# Side-chain substitutions in a nanobody against PqqD

The target is coenzyme PQQ synthesis protein D (PqqD) from Sphingomonadaceae.

Target sequence: MIVRKQGDWLTASVGDEVLMMSADHGTYVGLNAVGARIWTLLDEIDDREDLCARLCEEFTVTPEVCAREVTMFLDALAAQGAIISEPSGGRSP

Starting nanobody, numbered sequentially along the chain: QLQLVESGGGLVQAGGSMRLSCAASRNIEDFETGWHRQAPGKQRELVAKILLLIRVFADSVKGRFTISRDNTKNTVYLQMNSLKVEDTAVYYCAADDKYIGQYYWGQGTQVTVSS

Modelled complex:
């Protein structure tokens, strides 16, 4: 699964958290420290499995818990129009 | 079935603070929960909502409101600071069971900000 940032989001760091604002939606989004780290990692990593692997290195979490929470978080970001997901080509059996 | 009961509303001076609470009748950990408000003559609008690592706020409350949830008490809180007269509205607690797509509303609590 390939994940990319999208939309016209203005972001600002406040401590270890991130605030995201969209000109198009009249809302803003707050990410806690863990969410802010995931948002930053999306600039380096576009594969969900690779993202989870990196987060397991950085945080004390099982791979199963990491996969579940990352999926829910990415789904929430997609619902706000902040990311888009695409299938990974060439890996299907 | 889910019941939501708001409390904490009332009269407050502009510039003041107020905390709203919403007690749910059962566990809401997997729900998207939050607050909407409706001022006289206006449509109901989102104020803030929370799910896991993410919070979403209306631009009109930027930097002034925060939202939190205590899953052990099945309660969602809205902390309102630097209140303005335009924050005057009925505030409704809402919960969205994303699994079944069912939306639940509280009865509302009045917040009145006087100049």
């Amino acid at each position: 699964m390939i994940v990319r940032k999208q939309g016209d989001w203005l972001t600002a760091s406040v401590g270890d958290e991130v605030l995201m604002m969209s000109a198009d939606h009249g809302t803003y989004v707050g990410l806690n420290a863990v969410g802010a780290r995931i948002w930053t990692l999306l600039d380096e990593i576009d594969d969900r499995e690779d993202l989870c692997a990196r987060l397991c290195e950085e945080f004390t979490v099982t791979p199963e818990v990491c996969a579940r929470e990352v999926t829910m978080f990415l789904d929430a970001l997609a619902a706000q129009g902040a990311i888009i997901s695409e299938p990974s080509g060439g890996r299907s059996p | 079935q889910l019941q939501l009961v708001e409390s904490g509303g009332g009269l407050v001076q502009a510039g003041g603070s107020m905390r709203l609470s919403c007690a749910a009748s059962r566990n809401i950990e997997d729900f998207e929960t939050g607050w909407h408000r409706q001022a006289p003559g206006k449509q109901r609008e989102l104020v803030a909502k929370i799910l896991l690592l993410i919070r979403v706020f209306a631009d009109s409350v930027k930097g002034r409101f925060t939202i939190s949830r205590d899953n052990t008490k099945n309660t969602v809180y809205l902390q309102m600071n630097s209140l303005k007269v335009e924050d005057t509205a009925v505030y409704y607690c809402a919960a969205d069971d994303k699994y079944i797509g069912q939306y639940y509303w509280g009865q509302g609590t009045q917040v009145t900000v006087s100049s």

All structures and effects described here come from computation, and none has been measured in an experiment.

1. What does Leu53Ile do to the starting template, where this CDR2 leucine lies against the target's Asn32, Val34, Gly35 and Phe73 and shares a backbone hydrogen bond with Asn32? Predicted binding is far weaker. The model finds no reliable placement for the variant. Isoleucine is as hydrophobic as leucine, so the likely problem is shape: it branches right beside the backbone.

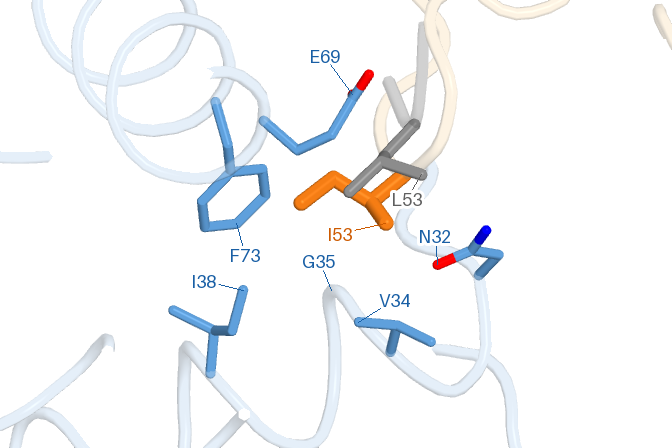
Leu53Ile, with the old side chain gray, the new one orange and target residues blue, including Asn32, Val34, Gly35 and Phe73. Dashes in these pictures mark polar contacts in a single prediction; the text follows the consensus of the predictions, so the two can differ.

2. The binder's Arg55, in CDR2, forms a backbone-to-backbone hydrogen bond with the target's Gly30, so how does Arg55Ser fare? It scores far below the template and has no dependable bound structure. Serine could make the same backbone bond, which suggests that the arginine side chain contributes something of its own.

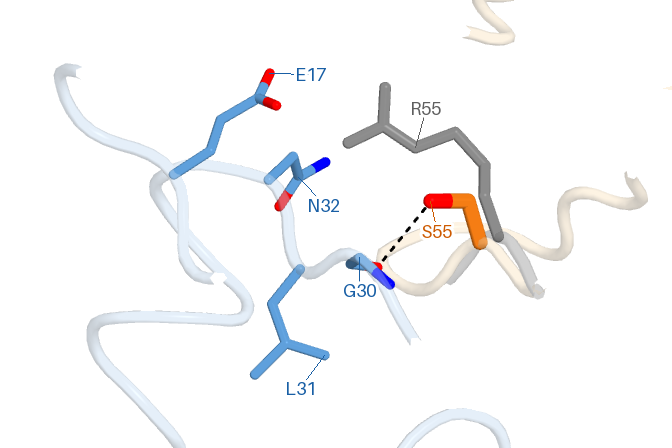
Arg55Ser beside the target's Glu17, Gly30, Leu31 and Asn32.

3. What follows from Phe57Trp, at a CDR2 position whose ring rests on the target's Tyr28 and whose backbone pairs with that residue? The modelled interface improves, and this variant becomes the template. Trp57 keeps both interactions and also reaches the target's Gly30, while the binder's Asp59 gains a hydrogen bond to the backbone of target Thr27. The larger ring probably covers more of the target's strand, where glycine leaves room.

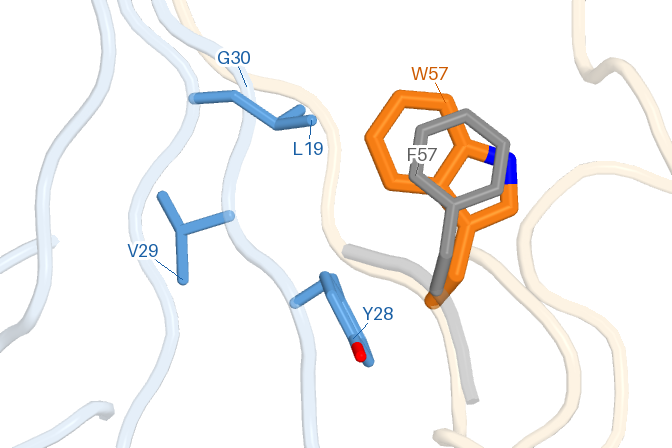
Phe57Trp with the target's Leu19, Tyr28, Val29 and Gly30.

4. How does Arg55Tyr compare, placing an aromatic ring where the binder's backbone bonds to the target's Gly30? By the model, this variant is much less likely to bind than the template. Its position on the target is too uncertain for contacts to be read. A rigid, neutral ring may be a poor stand-in for a flexible, charged chain.

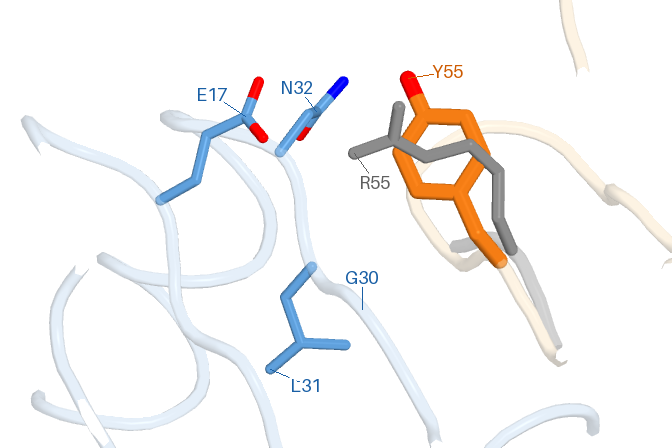
Arg55Tyr near the target's Glu17, Gly30, Leu31 and Asn32.

5. In CDR1, the binder's Asp30 forms a salt bridge with the target's Arg68, so what is the effect of Asp30Thr? Predicted binding is about the same, and the template keeps aspartate. Thr30 gives up the salt bridge and leans on the target's Met72 instead. The new packing plausibly offsets the lost charge pair.

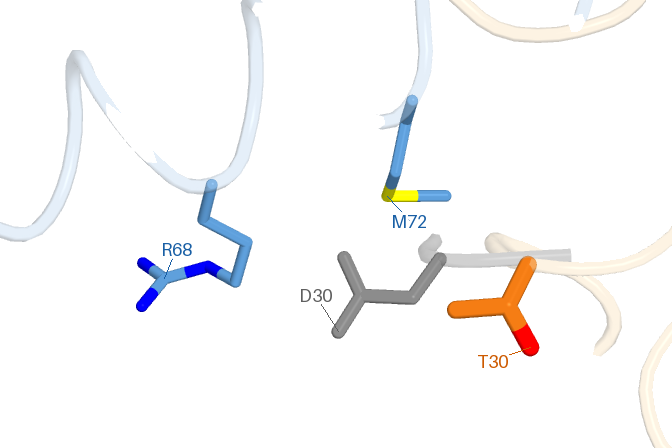
Asp30Thr with the target's Arg68 and Met72.

6. What happens with Glu32Leu, given that this CDR1 glutamate has no lasting contact with the target? The variant scores far below the template, and the model cannot settle on a complex. Direct contacts do not explain this. The glutamate may help to hold the binder's loops in shape.

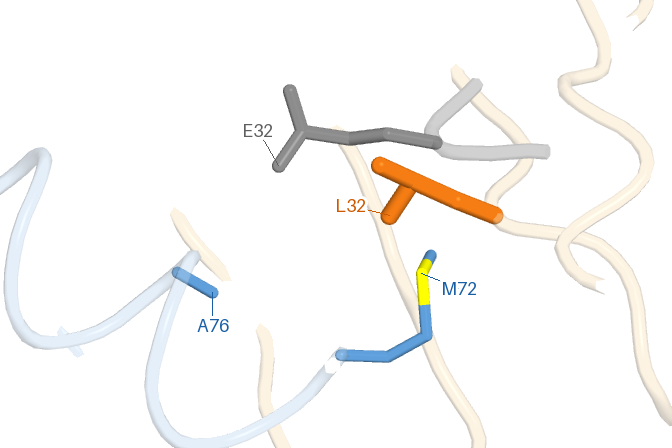
Glu32Leu shown with the target's Met72 and Ala76.

7. How does the model treat Arg55Phe, which puts a nonpolar ring on the binder residue paired with the target's Gly30? Predicted binding is much weaker, with no trustworthy arrangement of the two proteins. Since tyrosine behaves similarly, its hydroxyl is unlikely to be the issue, and the loss of arginine is the simpler explanation.

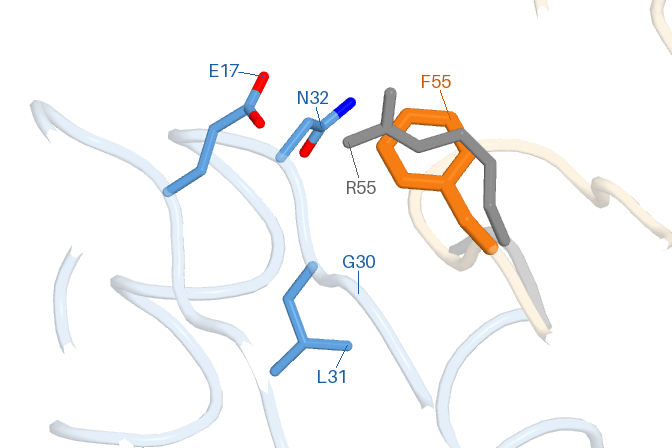
Arg55Phe alongside the target's Glu17, Gly30, Leu31 and Asn32.

8. The binder's Ile54, in CDR2, nestles among the target's Val29, Leu31, Phe73, Ala76 and Leu77, so what does Ile54Leu change? The modelled interface deteriorates, and isoleucine stays. Leu54 touches the same residues, so the contacts alone give no reason. Isoleucine may fit this hydrophobic patch more closely, or its branching may better support an extended backbone.

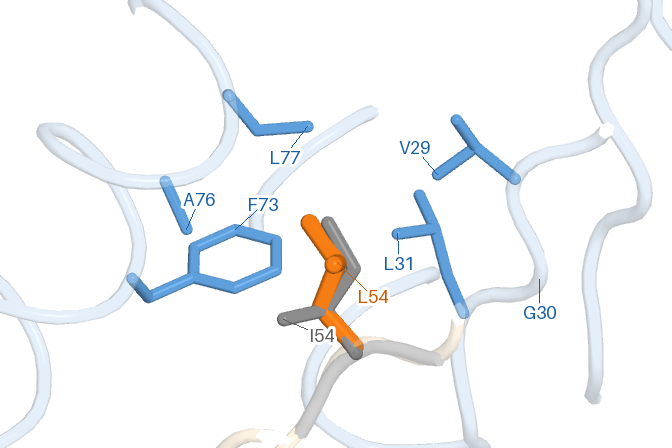
Ile54Leu among the target's Val29, Leu31, Phe73, Ala76 and Leu77.

9. What about Glu32Asp, which keeps the charge but shortens a binder side chain that makes no persistent target contact? The model rates the variant far less likely to bind and cannot place it with confidence. Again the contacts offer no explanation. Negative charge alone appears insufficient, so glutamate's reach may matter as well.

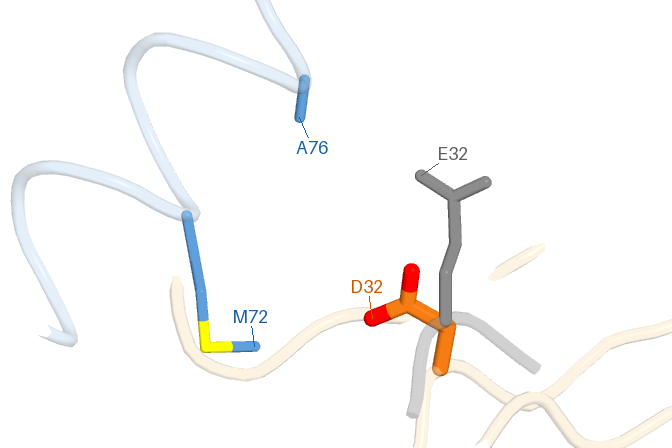
Glu32Asp with the target's Met72 and Ala76.

10. Where does Arg55Gln rank, with a fairly long, polar side chain at the binder's backbone link to target Gly30? It scores far below the template, and no convincing complex emerges. Glutamine can donate hydrogen bonds, but it lacks arginine's charge and full length, either of which may be needed here.

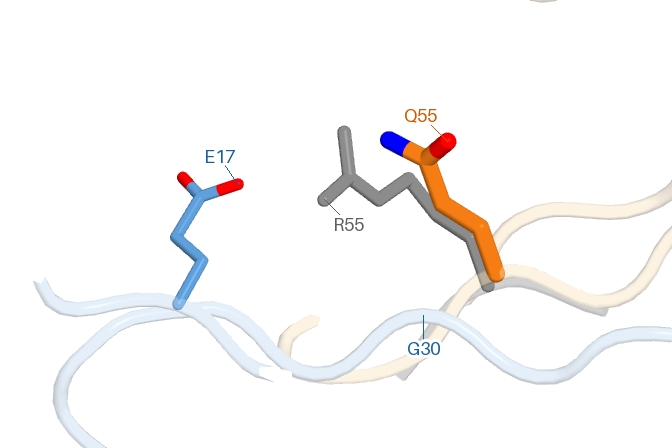
Arg55Gln next to the target's Glu17 and Gly30.

11. The binder's Lys49, in CDR2, only grazes the target's Gln80, so what comes of Lys49Met? Predicted binding is weaker, and the template retains lysine. Met49 has no consistent target contact, and the binder's Asp59 loses its hydrogen bond to the backbone of target Thr27. The lysine may act indirectly, by helping to position nearby parts of the binder.

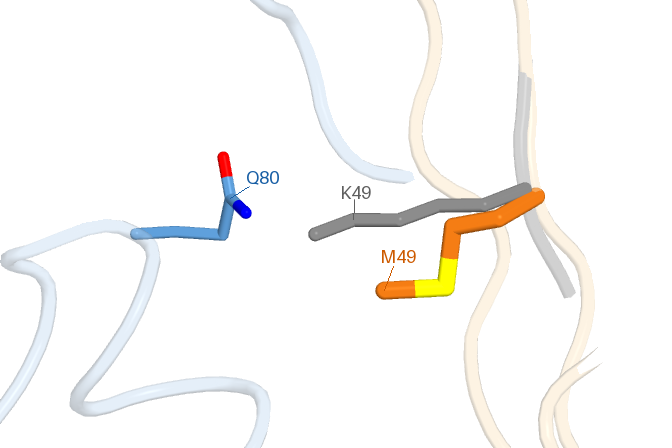
Lys49Met and the target's Gln80.

12. What is the result of Arg55Glu, a charge reversal where the binder's main chain meets the target's Gly30? This variant is far less likely to bind, by the model, and its bound orientation is unresolved. Repulsion from the target's nearby Glu17 could contribute. Neutral replacements also fare badly, however, so losing arginine is probably the shared cause.

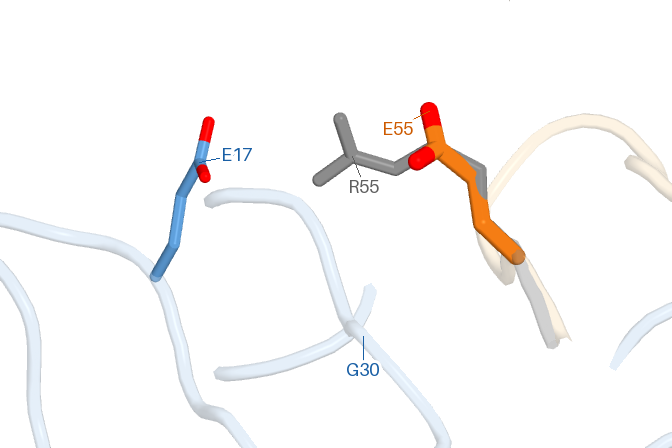
Arg55Glu with the target's Glu17 and Gly30.

13. How does Leu53Phe play out, enlarging the binder side chain that lies against the target's Asn32, Val34, Gly35 and Phe73? The modelled interface improves greatly, and the substitution joins Trp57 in the template. Phe53 keeps those contacts and the backbone bond to Asn32, and extends to the target's Ile38. The ring probably fills the hydrophobic pocket more completely. The gain comes even though the binder's Glu29 now sits near the target's Glu69, a like charge.

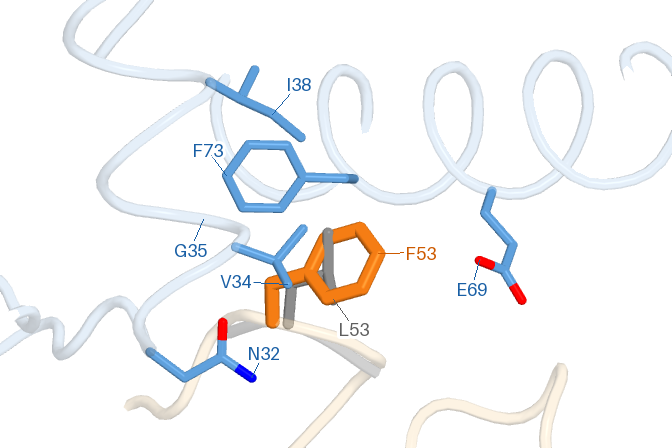
Leu53Phe among the target's Asn32, Val34, Gly35, Ile38, Glu69 and Phe73.

14. In CDR2, the binder's Leu51 rests on the target's Met72, so what does Leu51Lys bring? Predicted binding is far weaker than for the new template. Lys51 still touches Met72 and hydrogen-bonds to its backbone, and binder Glu29 is no longer close to target Glu69. However, the binder's Leu52 loses its own contact with Met72. A charge in this nonpolar cluster probably costs more than the hydrogen bond repays.

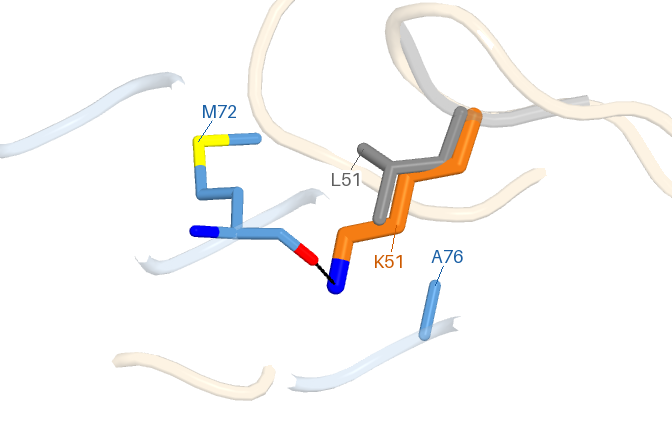
Leu51Lys beside the target's Met72 and Ala76.

15. With Phe53 in place, what does Arg55Thr do at the binder's backbone pairing with target Gly30? The variant scores below the template, so arginine stays. Thr55 preserves the backbone hydrogen bond, which points to the side chain as the source of the difference. The drop is milder than for earlier substitutions here, but that could reflect either threonine's preference for strands or the changed template.

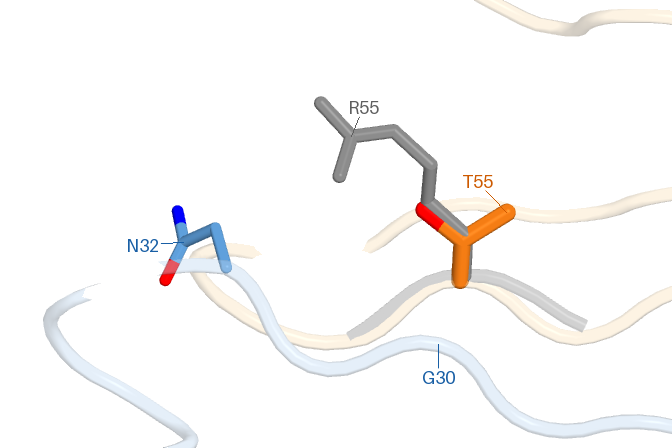
Arg55Thr with the target's Gly30 and Asn32.

16. What happens when Ile54Tyr brings a ring to the binder position that contacts the target's Val29, Leu31, Phe73, Ala76 and Leu77? The modelled interface deteriorates sharply. Tyr54 still meets Val29, Phe73 and Ala76 but loses both leucines. It is probably too bulky, and too polar at its tip, to settle where isoleucine sits.

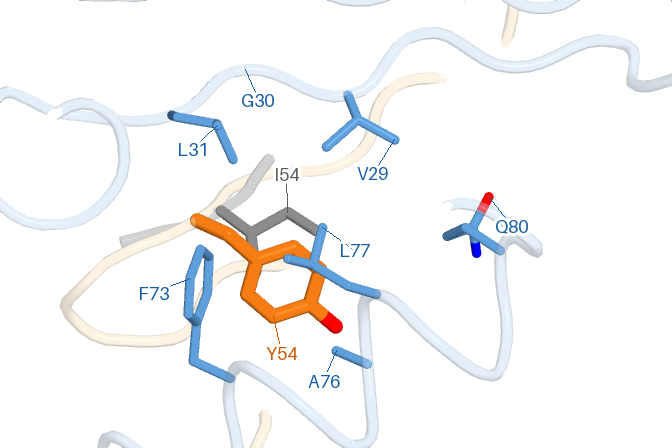
Ile54Tyr among the target's Val29, Leu31, Phe73, Ala76, Leu77 and Gln80.

17. The binder's Asp30 lies against the target's Arg68 and forms a salt bridge with it, so how does Asp30Tyr fare? Predicted binding is stronger, and Tyr30 is carried into the template. It hydrogen-bonds to the target's Arg68 and Glu69 and packs against both, as well as Met72. Where threonine merely trades one contact for another, tyrosine seems to suit this helix by offering a broad nonpolar face together with a polar group.

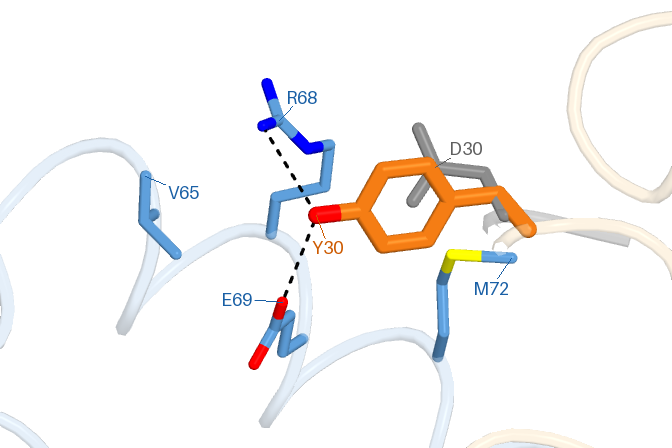
Asp30Tyr with the target's Val65, Arg68, Glu69 and Met72.

18. What is the effect of Phe53Asn, when the binder's ring now touches the target's Asn32, Val34, Gly35, Ile38, Glu69 and Phe73? By the model, the variant is less likely to bind, and phenylalanine is kept. Asn53 retains the backbone bond and adds another hydrogen bond to Asn32, but loses Gly35, Ile38 and Glu69. Filling the pocket appears to be worth more than the added polar contact.

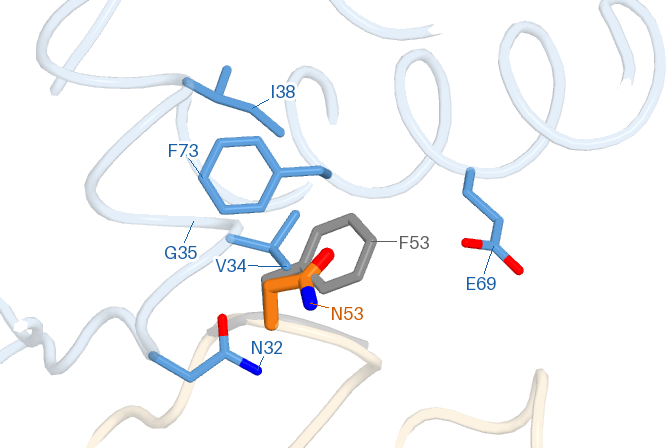
Phe53Asn among the target's Asn32, Val34, Gly35, Ile38, Glu69 and Phe73.

19. How does Ile54Tyr behave on the template carrying Tyr30, where the isoleucine still contacts the target's Val29, Leu31, Phe73, Ala76 and Leu77? It scores below the template and is not kept. Tyr54 holds on to only Phe73 and Ala76, and the binder's Phe53 stops packing against the target's Asn32. The penalty is smaller than before, but the ring again seems to fit poorly and may also disturb its neighbour.

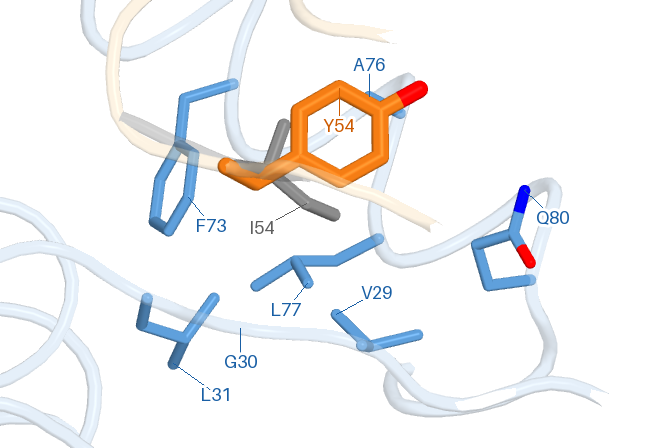
Ile54Tyr with the target's Val29, Leu31, Phe73, Ala76 and Leu77.

The best design overall is variant 17, which combines Asp30Tyr, Leu53Phe and Phe57Trp. It scores far above the starting nanobody, and its interface is predicted with confidence.

Its sequence: QLQLVESGGGLVQAGGSMRLSCAASRNIEYFETGWHRQAPGKQRELVAKILLFIRVWADSVKGRFTISRDNTKNTVYLQMNSLKVEDTAVYYCAADDKYIGQYYWGQGTQVTVSS

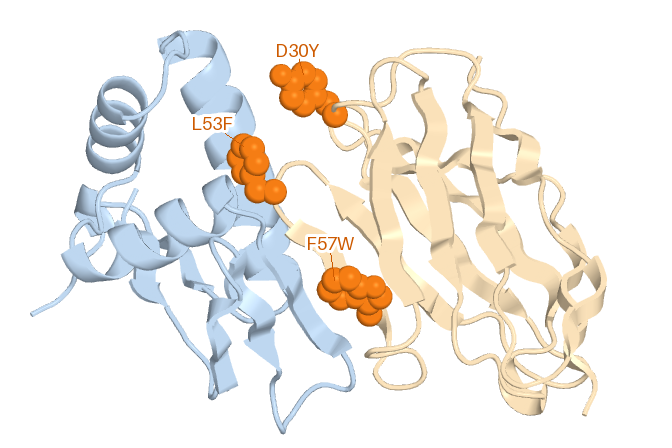
The whole final complex, with the target pale blue, the binder pale orange and the side chains that differ from the start as orange spheres.

The predictions favor a binder whose backbone runs along the target's strand and adjoining loops, with binder positions 53, 55, 57 and 59 hydrogen-bonded to the target's Asn32, Gly30, Tyr28 and Gly26, respectively. The side chains along this stretch each have a preferred shape. Phenylalanine at 53 reaches the target's Ile38 and Phe73, isoleucine at 54 fits between strand and helix, and tryptophan at 57 covers the target's Tyr28 and Gly30. Arginine at 55 outscores every replacement tried, perhaps because of the salt bridge it makes with the target's Glu17 in the final model.

Around this core, the model prefers tyrosine at binder position 30, against the target's Arg68, Glu69 and Met72. The binder's Leu52 also lies on that helix, Val56 meets the target's Thr27 and Gln80, and framework Lys62 hydrogen-bonds to the target's Tyr28. The binder's Glu32 and Lys49 are best kept, although they make little or no direct contact.

The predictions disfavor isoleucine or a small polar residue at 53, leucine or tyrosine at 54, and lysine at 51. On this target, a new hydrogen bond does not appear to make up for lost hydrophobic packing, and even swaps as conservative as leucine to isoleucine or glutamate to aspartate can greatly weaken predicted binding.